A helical binder at this site had to cover exposed nonpolar side chains while also accommodating the charges and backbone groups interspersed among them. Burying hydrocarbon is generally favorable, but a polar group stripped of water needs a new partner. The site, formed mostly by helices and loops, lay on 2-amino-4-hydroxy-6-hydroxymethyldihydropteridine diphosphokinase, a folate biosynthesis enzyme from Gammaproteobacteria.

The target sequence was: MARVYVGIGSNIEPERHIRAGLATLRQRFGSLTVSTTYANPAVGFVGDDFLNLVAGFDTELPIHVVAAELRDIEAAHRQRGDGSKFTPRALDLDLLLYDELVLRADGIQVPRDEITRYAFVLRPLAEVAGNRRHPLLGITFAELWAAFDQSRELLRPVILS

The starting design, a minibinder of 66 residues, was: HNYSPNQKKRMAVYERILATLHARLKKEQAKVKAAGFESEASKERIESLESLIEILQRHLEGLKRQ

Computed backbone of the complex, before any changes:
Amino acid sequence: MARVYVGIGSNIEPERHIRAGLATLRQRFGSLTVSTTYANPAVGFVGDDFLNLVAGFDTELPIHVVAAELRDIEAAHRQRGDGSKFTPRALDLDLLLYDELVLRADGIQVPRDEITRYAFVLRPLAEVAGNRRHPLLGITFAELWAAFDQSRELLRPVILS
Amino acid sequence: HNYSPNQKKRMAVYERILATLHARLKKEQAKVKAAGFESEASKERIESLESLIEILQRHLEGLKRQ
Repeated sequence: MARVYVGIGSNIEPERHIRAGLATLRQRFGSLTVSTTYANPAVGFVGDDFLNLVAGFDTELPIHVVAAELRDIEAAHRQRGDGSKFTPRALDLDLLLYDELVLRADGIQVPRDEITRYAFVLRPLAEVAGNRRHPLLGITFAELWAAFDQSRELLRPVILS
Repeated sequence: HNYSPNQKKRMAVYERILATLHARLKKEQAKVKAAGFESEASKERIESLESLIEILQRHLEGLKRQ
């Protein structure tokens, strides 16, 4: 049994796509631990904020199978989302962690660099996995978040209807 | 050098982590040198360590400019 964390994001009908994505993740992987959803101000567009959250689950599946399932879910949601020929960010599912594994191959990167780079990944991850240690940094995600620039005005918690 | 106590605390965390990452990188590079070749596992770990060092250095430099 491995503990997995996935970053979830959307900026095109984001509440609809995230709600559908969580339902599909629950169907495929079972019980989820789900963080608060955060709105991130849109850059370059007048419209919906980017919404981000993190989900965690336990699985017997190997990491490459988990990664393939996440890609399939993304593809299905892009195809169902609209009449648009191209929708680059209807639903984004990023594999963040798979237990303490360190792997950087085949389009997989765990621990994912975005954990350390961006508040919109780290804040929700620290919420649901704060006591876990980053395999390479040696500190907990809660400690990493405390050191991070906590511009709370940039990330706004939202409630999904 | 007029950093707030909070900024000094955050800078110290990044400096400590960077020292740890550099030590781990040297250890992996020494394994490669001792083995005479770079395994795929060593290559992956070195790349991950180098990427994290770059990210944390940028954060630390950002704090110093405030």

All structures and binding effects described here were predicted by computation, not observed in experiments.

The binder presented two helices to the enzyme. The first ran from target Ala147 to the loop containing Leu136, Leu137 and Ile139, while the second passed target Arg104, Asp113, Thr116 and Arg117. Each mutant was made from, and compared with, the current lead, meaning the best design up to that point.

The replacement Tyr14Leu removed an aromatic ring from the binder's first helix, where it had only grazed target Ala147 and Phe148. The mutant ranked far worse than the starting design and could not be placed reliably on the enzyme. Such light contacts hardly explained the loss, although the ring or its hydroxyl may have helped to seat the helix.

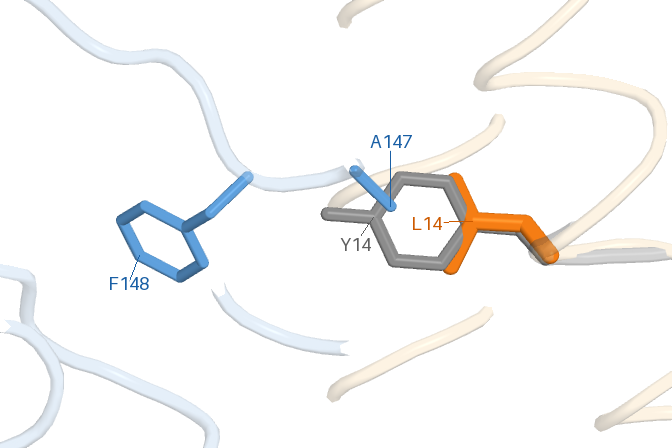
Tyr14Leu is shown with the old side chain in gray, the new one in orange, and target Ala147 and Phe148 in blue. The close-ups each come from a single predicted structure, whose polar contacts are dashed; some don't hold up in repeat predictions, and the text doesn't count them.

Binder Arg16, on the same helix, lay just within reach of target Ile139. Arg16Trp was predicted to be strongly deleterious, and no dependable binding geometry emerged. A flexible, charged side chain may have suited this margin of the interface better than a hydrophobic one.

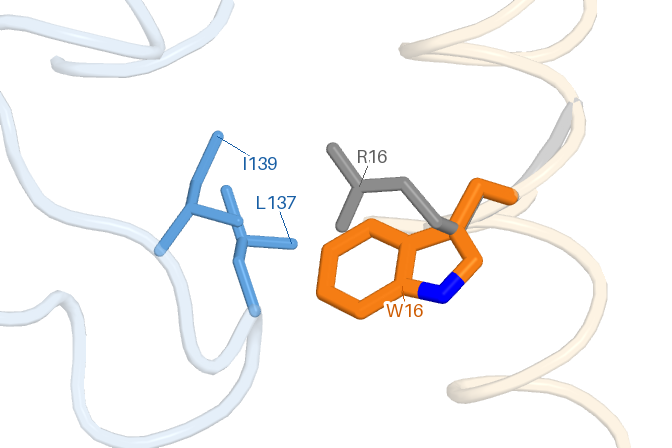
Arg16Trp is overlaid on the lead's pose beside target Leu137 and Ile139.

Ile17Val shortened by one carbon a first-helix residue that rested against target Leu137 and Ile139. The result was a much poorer predicted binder, with no well-defined orientation. Since both residues are nonpolar and beta-branched, the likely difference was reach: valine may have been too short to meet the target loop.

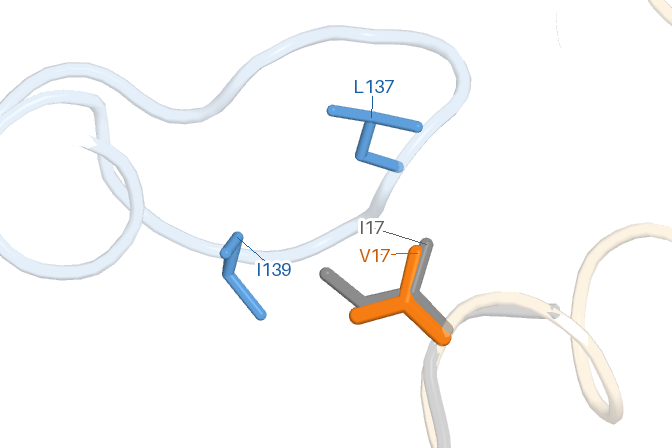
Ile17Val appears in the lead's pose with target Leu137 and Ile139.

On the binder's second helix, His59 formed a hydrogen bond to the backbone of target Thr116 and lay against Phe148. With His59Leu, the modelled interface deteriorated sharply, leaving the binder's position uncertain. Leucine offers nonpolar surface but cannot hydrogen-bond through its side chain, so it probably left the target backbone without a partner.

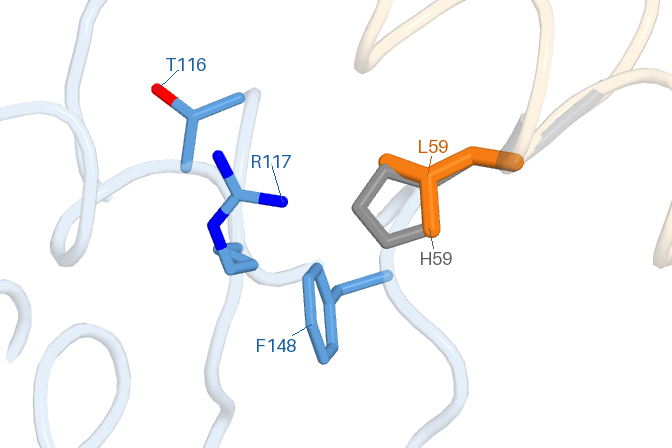
His59Leu is superimposed on the lead near target Thr116, Arg117 and Phe148.

Arg10Leu altered a residue early in the first helix that leaned on target Ala147. This mutant ranked far below the current lead, and its contacts could not be assigned with confidence. Hydrocarbon alone was apparently insufficient here, suggesting a role for the length or charged tip of arginine.

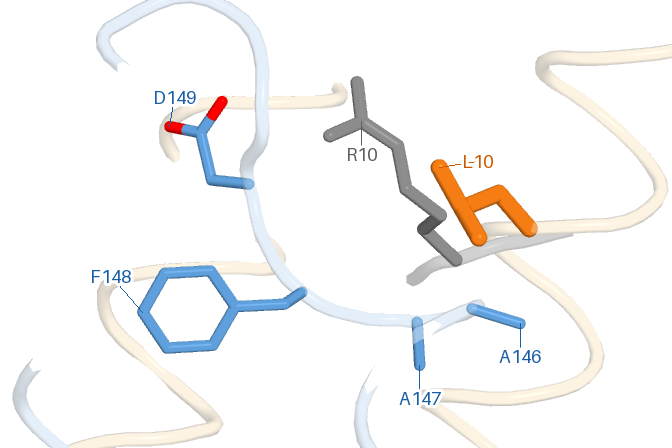
Arg10Leu is drawn beside the target segment from Ala146 to Asp149.

Glu47, in the binder's second helix, made only glancing contact with target Arg104. The replacement Glu47Trp gave a far poorer predicted binder and no trustworthy model of the complex. An indole ring can stack against arginine, but a negative charge may have been more useful near this one.

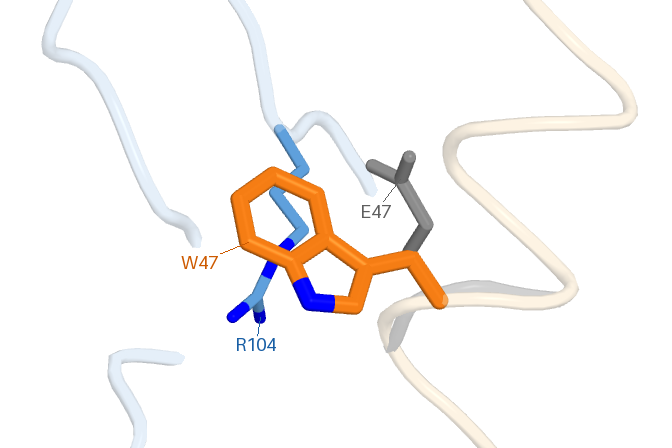
Glu47Trp is laid onto the lead's pose next to target Arg104.

Ser51Tyr enlarged a second-helix residue that was hydrogen-bonded to target Asp113. It was predicted to be highly deleterious, and the binder found no settled position. Tyrosine retains a hydroxyl but holds it much farther from the backbone, probably too far for a space that suited serine.

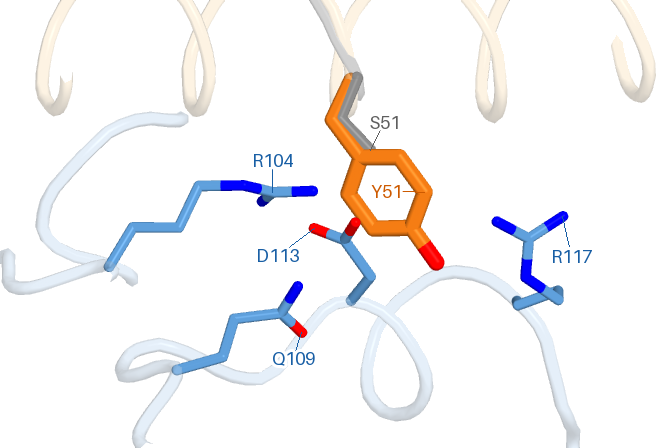
Ser51Tyr is shown in the lead's pose among target Arg104, Gln109, Asp113 and Arg117.

Ser51Asp exchanged the same binder hydroxyl, the partner of target Asp113, for a carboxylate. This mutant also ranked far worse, without a credible bound arrangement. Aspartate normally cannot donate a hydrogen bond and would repel a neighboring carboxylate. Together, the two replacements suggested a need for a small donor.

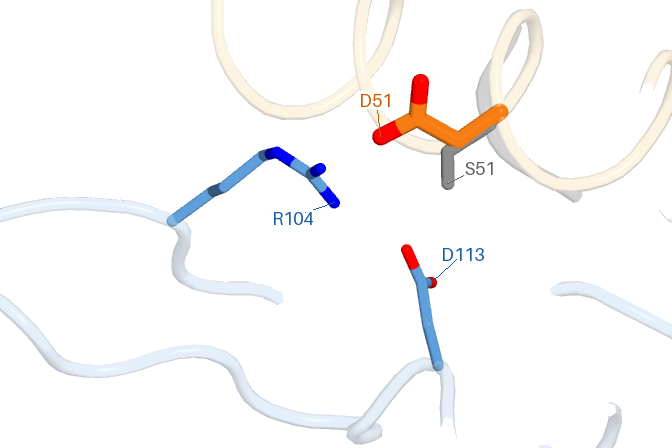
Ser51Asp is overlaid on the lead with target Arg104 and Asp113.

Tyr14Val put a small, branched residue where the binder's tyrosine had brushed target Ala147 and Phe148. The modelled interface deteriorated severely, and no reliable contacts could be read from it. As with leucine, an aliphatic side chain seemed unable to substitute for the long, polar-tipped ring.

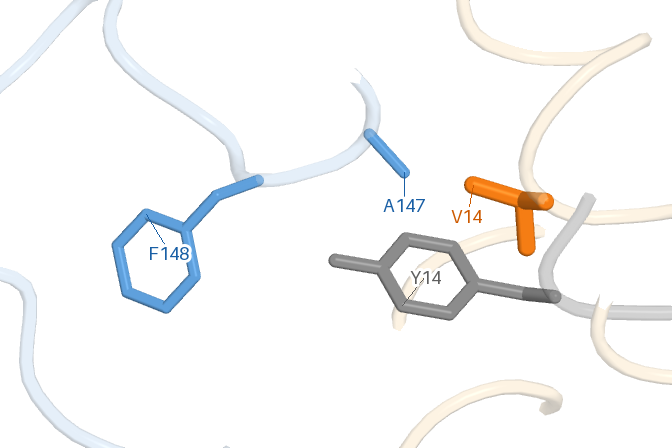
Tyr14Val is pictured with target Ala147 and Phe148.

From the first helix, binder Arg24 donated hydrogen bonds to the backbone of target Pro135 and Leu136. Arg24Val made the design a much poorer predicted binder whose placement was unresolved. Valine has neither the reach nor the donor groups of arginine, so a tether to this loop was presumably lost.

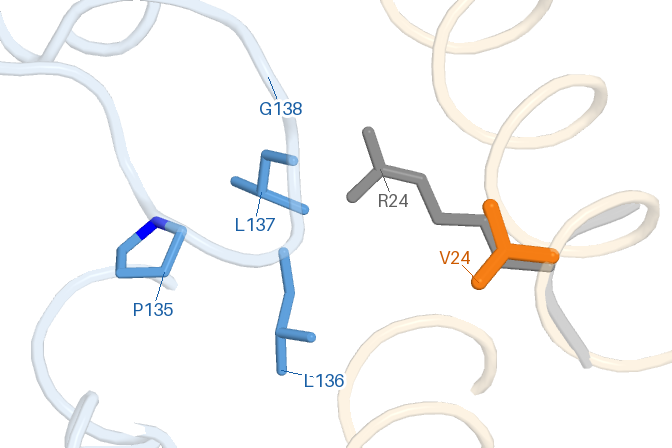
Arg24Val is set in the lead's pose beside the target loop from Pro135 to Gly138.

Arg16Ile placed an aliphatic side chain at the binder position that skimmed target Ile139. It ranked far worse than the current lead, and no convincing complex formed. Hydrophobic residues of quite different sizes had now behaved alike here, pointing to lost charge or polarity, although the slight original contact did not establish a cause.

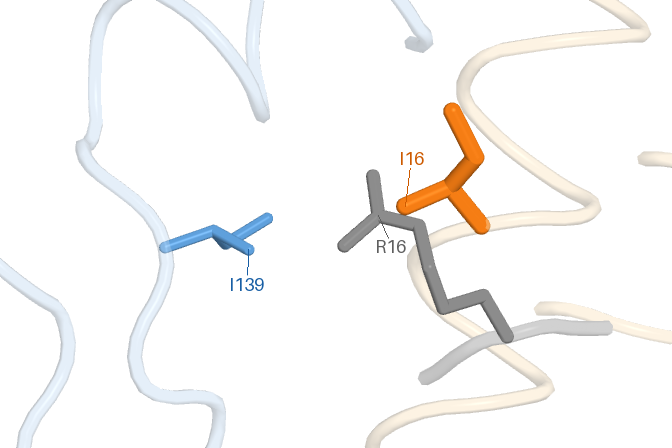
Arg16Ile is displayed next to target Ile139.

Leu52, in the middle of the binder's second helix, nestled against target Thr116 and Leu136. Leu52Tyr was predicted to be deleterious. The binder shifted, and the tyrosine met target Leu137 and Leu144 instead. Binder Val13 moved from target Ala147 to Ala146, and binder Ile17 left target Leu137 and touched Glu143. Binder Arg16 gained a salt bridge to that glutamate, while binder Arg10 lost target Ala147. The larger ring apparently forced a new alignment whose gains did not repay its losses.

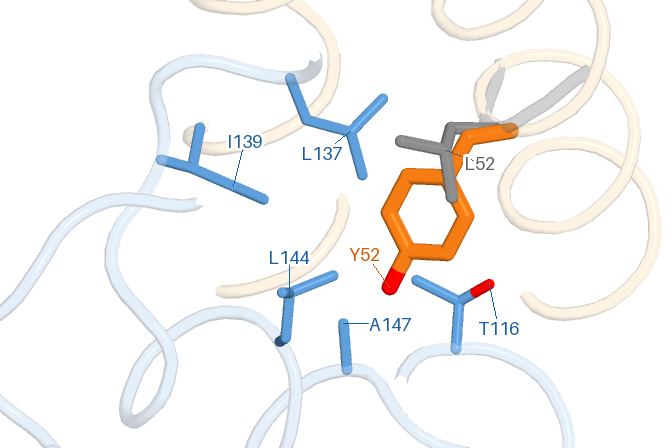
Leu52Tyr is shown near target Thr116, Leu137 and Leu144, with the old binder laid onto the new pose.

His59Tyr changed the ring at the binder position that engaged target Phe148 and the Thr116 backbone. The mutant was a far poorer predicted binder and lacked a clear binding mode. Neither leucine nor tyrosine had substituted for histidine, suggesting that both ring size and the placement of its hydrogen-bonding nitrogen mattered.

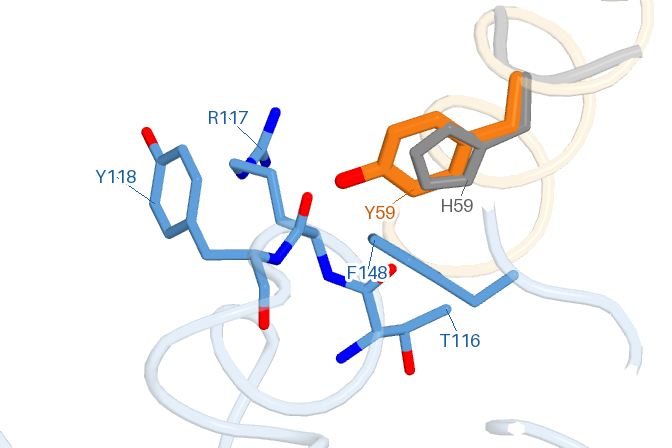
His59Tyr is superimposed on the lead among target Thr116, Arg117, Tyr118 and Phe148.

Leu49Ile moved the branch point of a second-helix side chain that lightly touched target Leu136. This mutant ranked better and succeeded the starting design as the current lead. Isoleucine touched Leu136 just as lightly, but binder Leu21 now also rested on that target residue. The altered shape may have adjusted how the two helices closed around the loop.

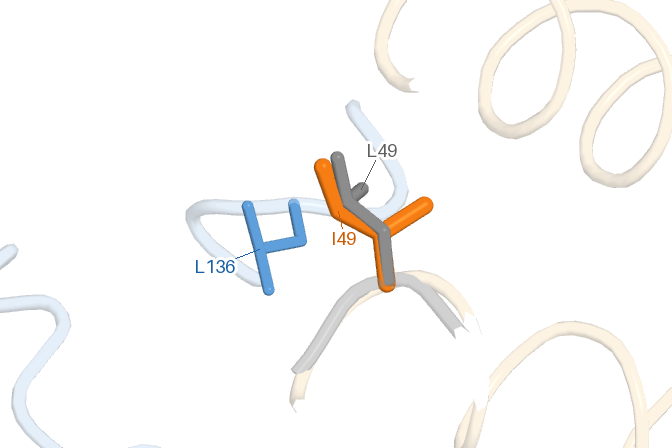
Leu49Ile is drawn alongside target Leu136.

In the new lead, binder Arg10 lay against target Ala147, hydrogen-bonded to the backbone of Ala147 and Phe148, and formed a salt bridge with Asp149. When Arg10Val was introduced, the modelled interface deteriorated greatly and the binder could no longer be positioned with confidence. Valine, like leucine, could supply none of these polar interactions, which probably accounted for the loss.

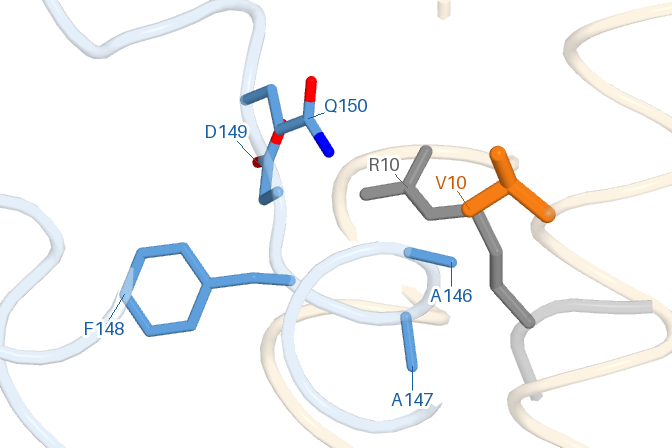
Arg10Val appears beside the target segment from Ala146 to Gln150.

His59Tyr was also made in the Ile49 background, where the binder's histidine still contacted target Phe148 and bonded to the Thr116 backbone. Again it was predicted to be strongly deleterious, with no secure placement. The apparent requirement for histidine's geometry had persisted despite the change along the helix.

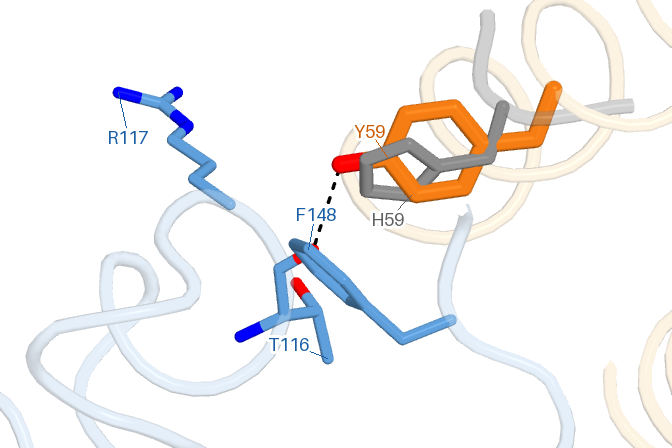
His59Tyr is viewed with target Thr116, Arg117 and Phe148.

Ser48Trp introduced a bulky ring where a second-helix serine had only skirted target Val102, Arg104 and Leu136. The mutant ranked far worse than the current lead. Tryptophan pressed against those residues and target Leu103, Gln109, Val110 and Pro111, and hydrogen-bonded to Asp113, while binder Arg24 gained a bond to the target's Pro135 backbone. However, binder Ser51 lost its bond to target Asp113, and binder Leu21 and Glu44 parted from target Leu136 and Arg104, respectively. The ring seemed to have made its many contacts at the expense of better ones.

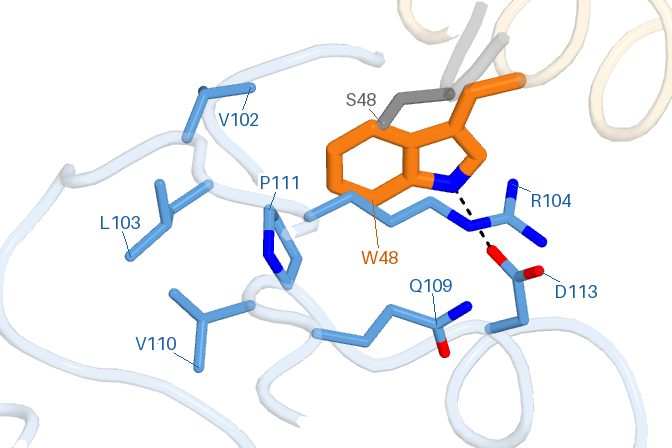
Ser48Trp is shown among target residues including Val102, Arg104, Pro111 and Asp113.

Leu63Val trimmed a residue near the end of the second helix that had no persistent contact with the target. It was predicted to be beneficial and was carried forward with Ile49. Valine likewise made no lasting contact, but binder Leu52 now reached target Leu137. The effect was presumably indirect, perhaps through packing within the binder.

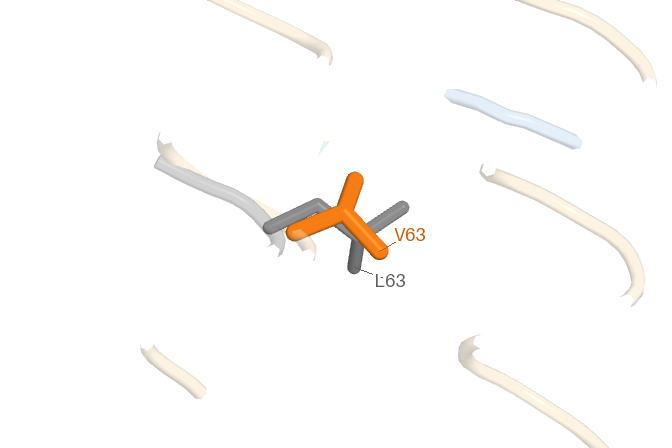
Leu63Val is shown with no target residue near enough to be drawn.

Glu44Gly removed a second-helix side chain that had lain against target Arg104. The modelled interface improved, and the mutant became the current lead. Glycine scarcely touched Arg104, but binder Glu47 now settled against the arginine and formed a salt bridge. Although glycine usually destabilizes a helix, removing one glutamate may have let the target side chain pair with a better-placed one.

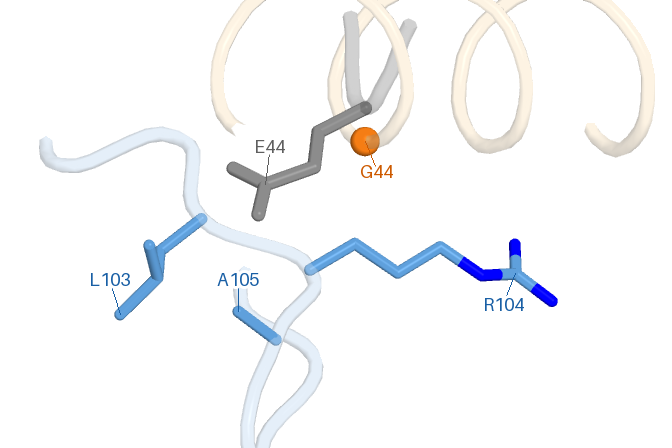
Glu44Gly is pictured beside target Leu103, Arg104 and Ala105.

The best design overall combined Leu49Ile, Leu63Val and Glu44Gly. It ranked far better than the starting design, and its interface was predicted with confidence.

Its sequence was: HNYSPNQKKRMAVYERILATLHARLKKEQAKVKAAGFESEASKGRIESIESLIEILQRHLEGVKRQ

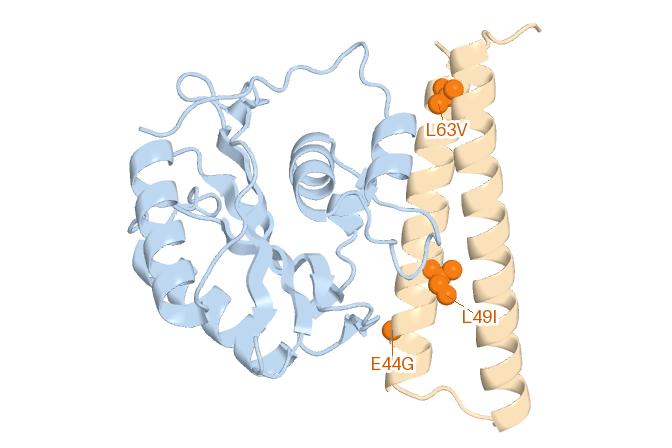
The whole final complex is shown with the target in pale blue, the binder in pale orange, and side chains that differ from the start as orange spheres.

The predictions favored a binder with a closely fitted aliphatic center. Binder Ile17, Leu21, Ile49 and Leu52 covered the target patch of Leu136, Leu137 and Ile139, while binder Ile55 and Leu56 lay over target Thr116. Around this center, the preferred residues had specific polar partners: arginines at binder positions 10 and 24 for the target backbone at Ala147 and at Pro135 and Leu136, a small hydroxyl at 51 for target Asp113, histidine at 59 for the target's Thr116 backbone, and glutamate at 47 for target Arg104. The models also favored keeping binder Arg16 and Tyr14, the latter ultimately hydrogen-bonded to the backbone of target Ala147.

The changes to avoid, by these predictions, were hydrophobic substitutes for those polar residues, a shorter side chain at binder position 17, an acid at 51, and large rings at 48, 51 or 52. Predicted binding benefited instead from reshaped or smaller residues at the periphery, at binder positions 44, 49 and 63, which appeared to let side chains already in place fit the target more closely.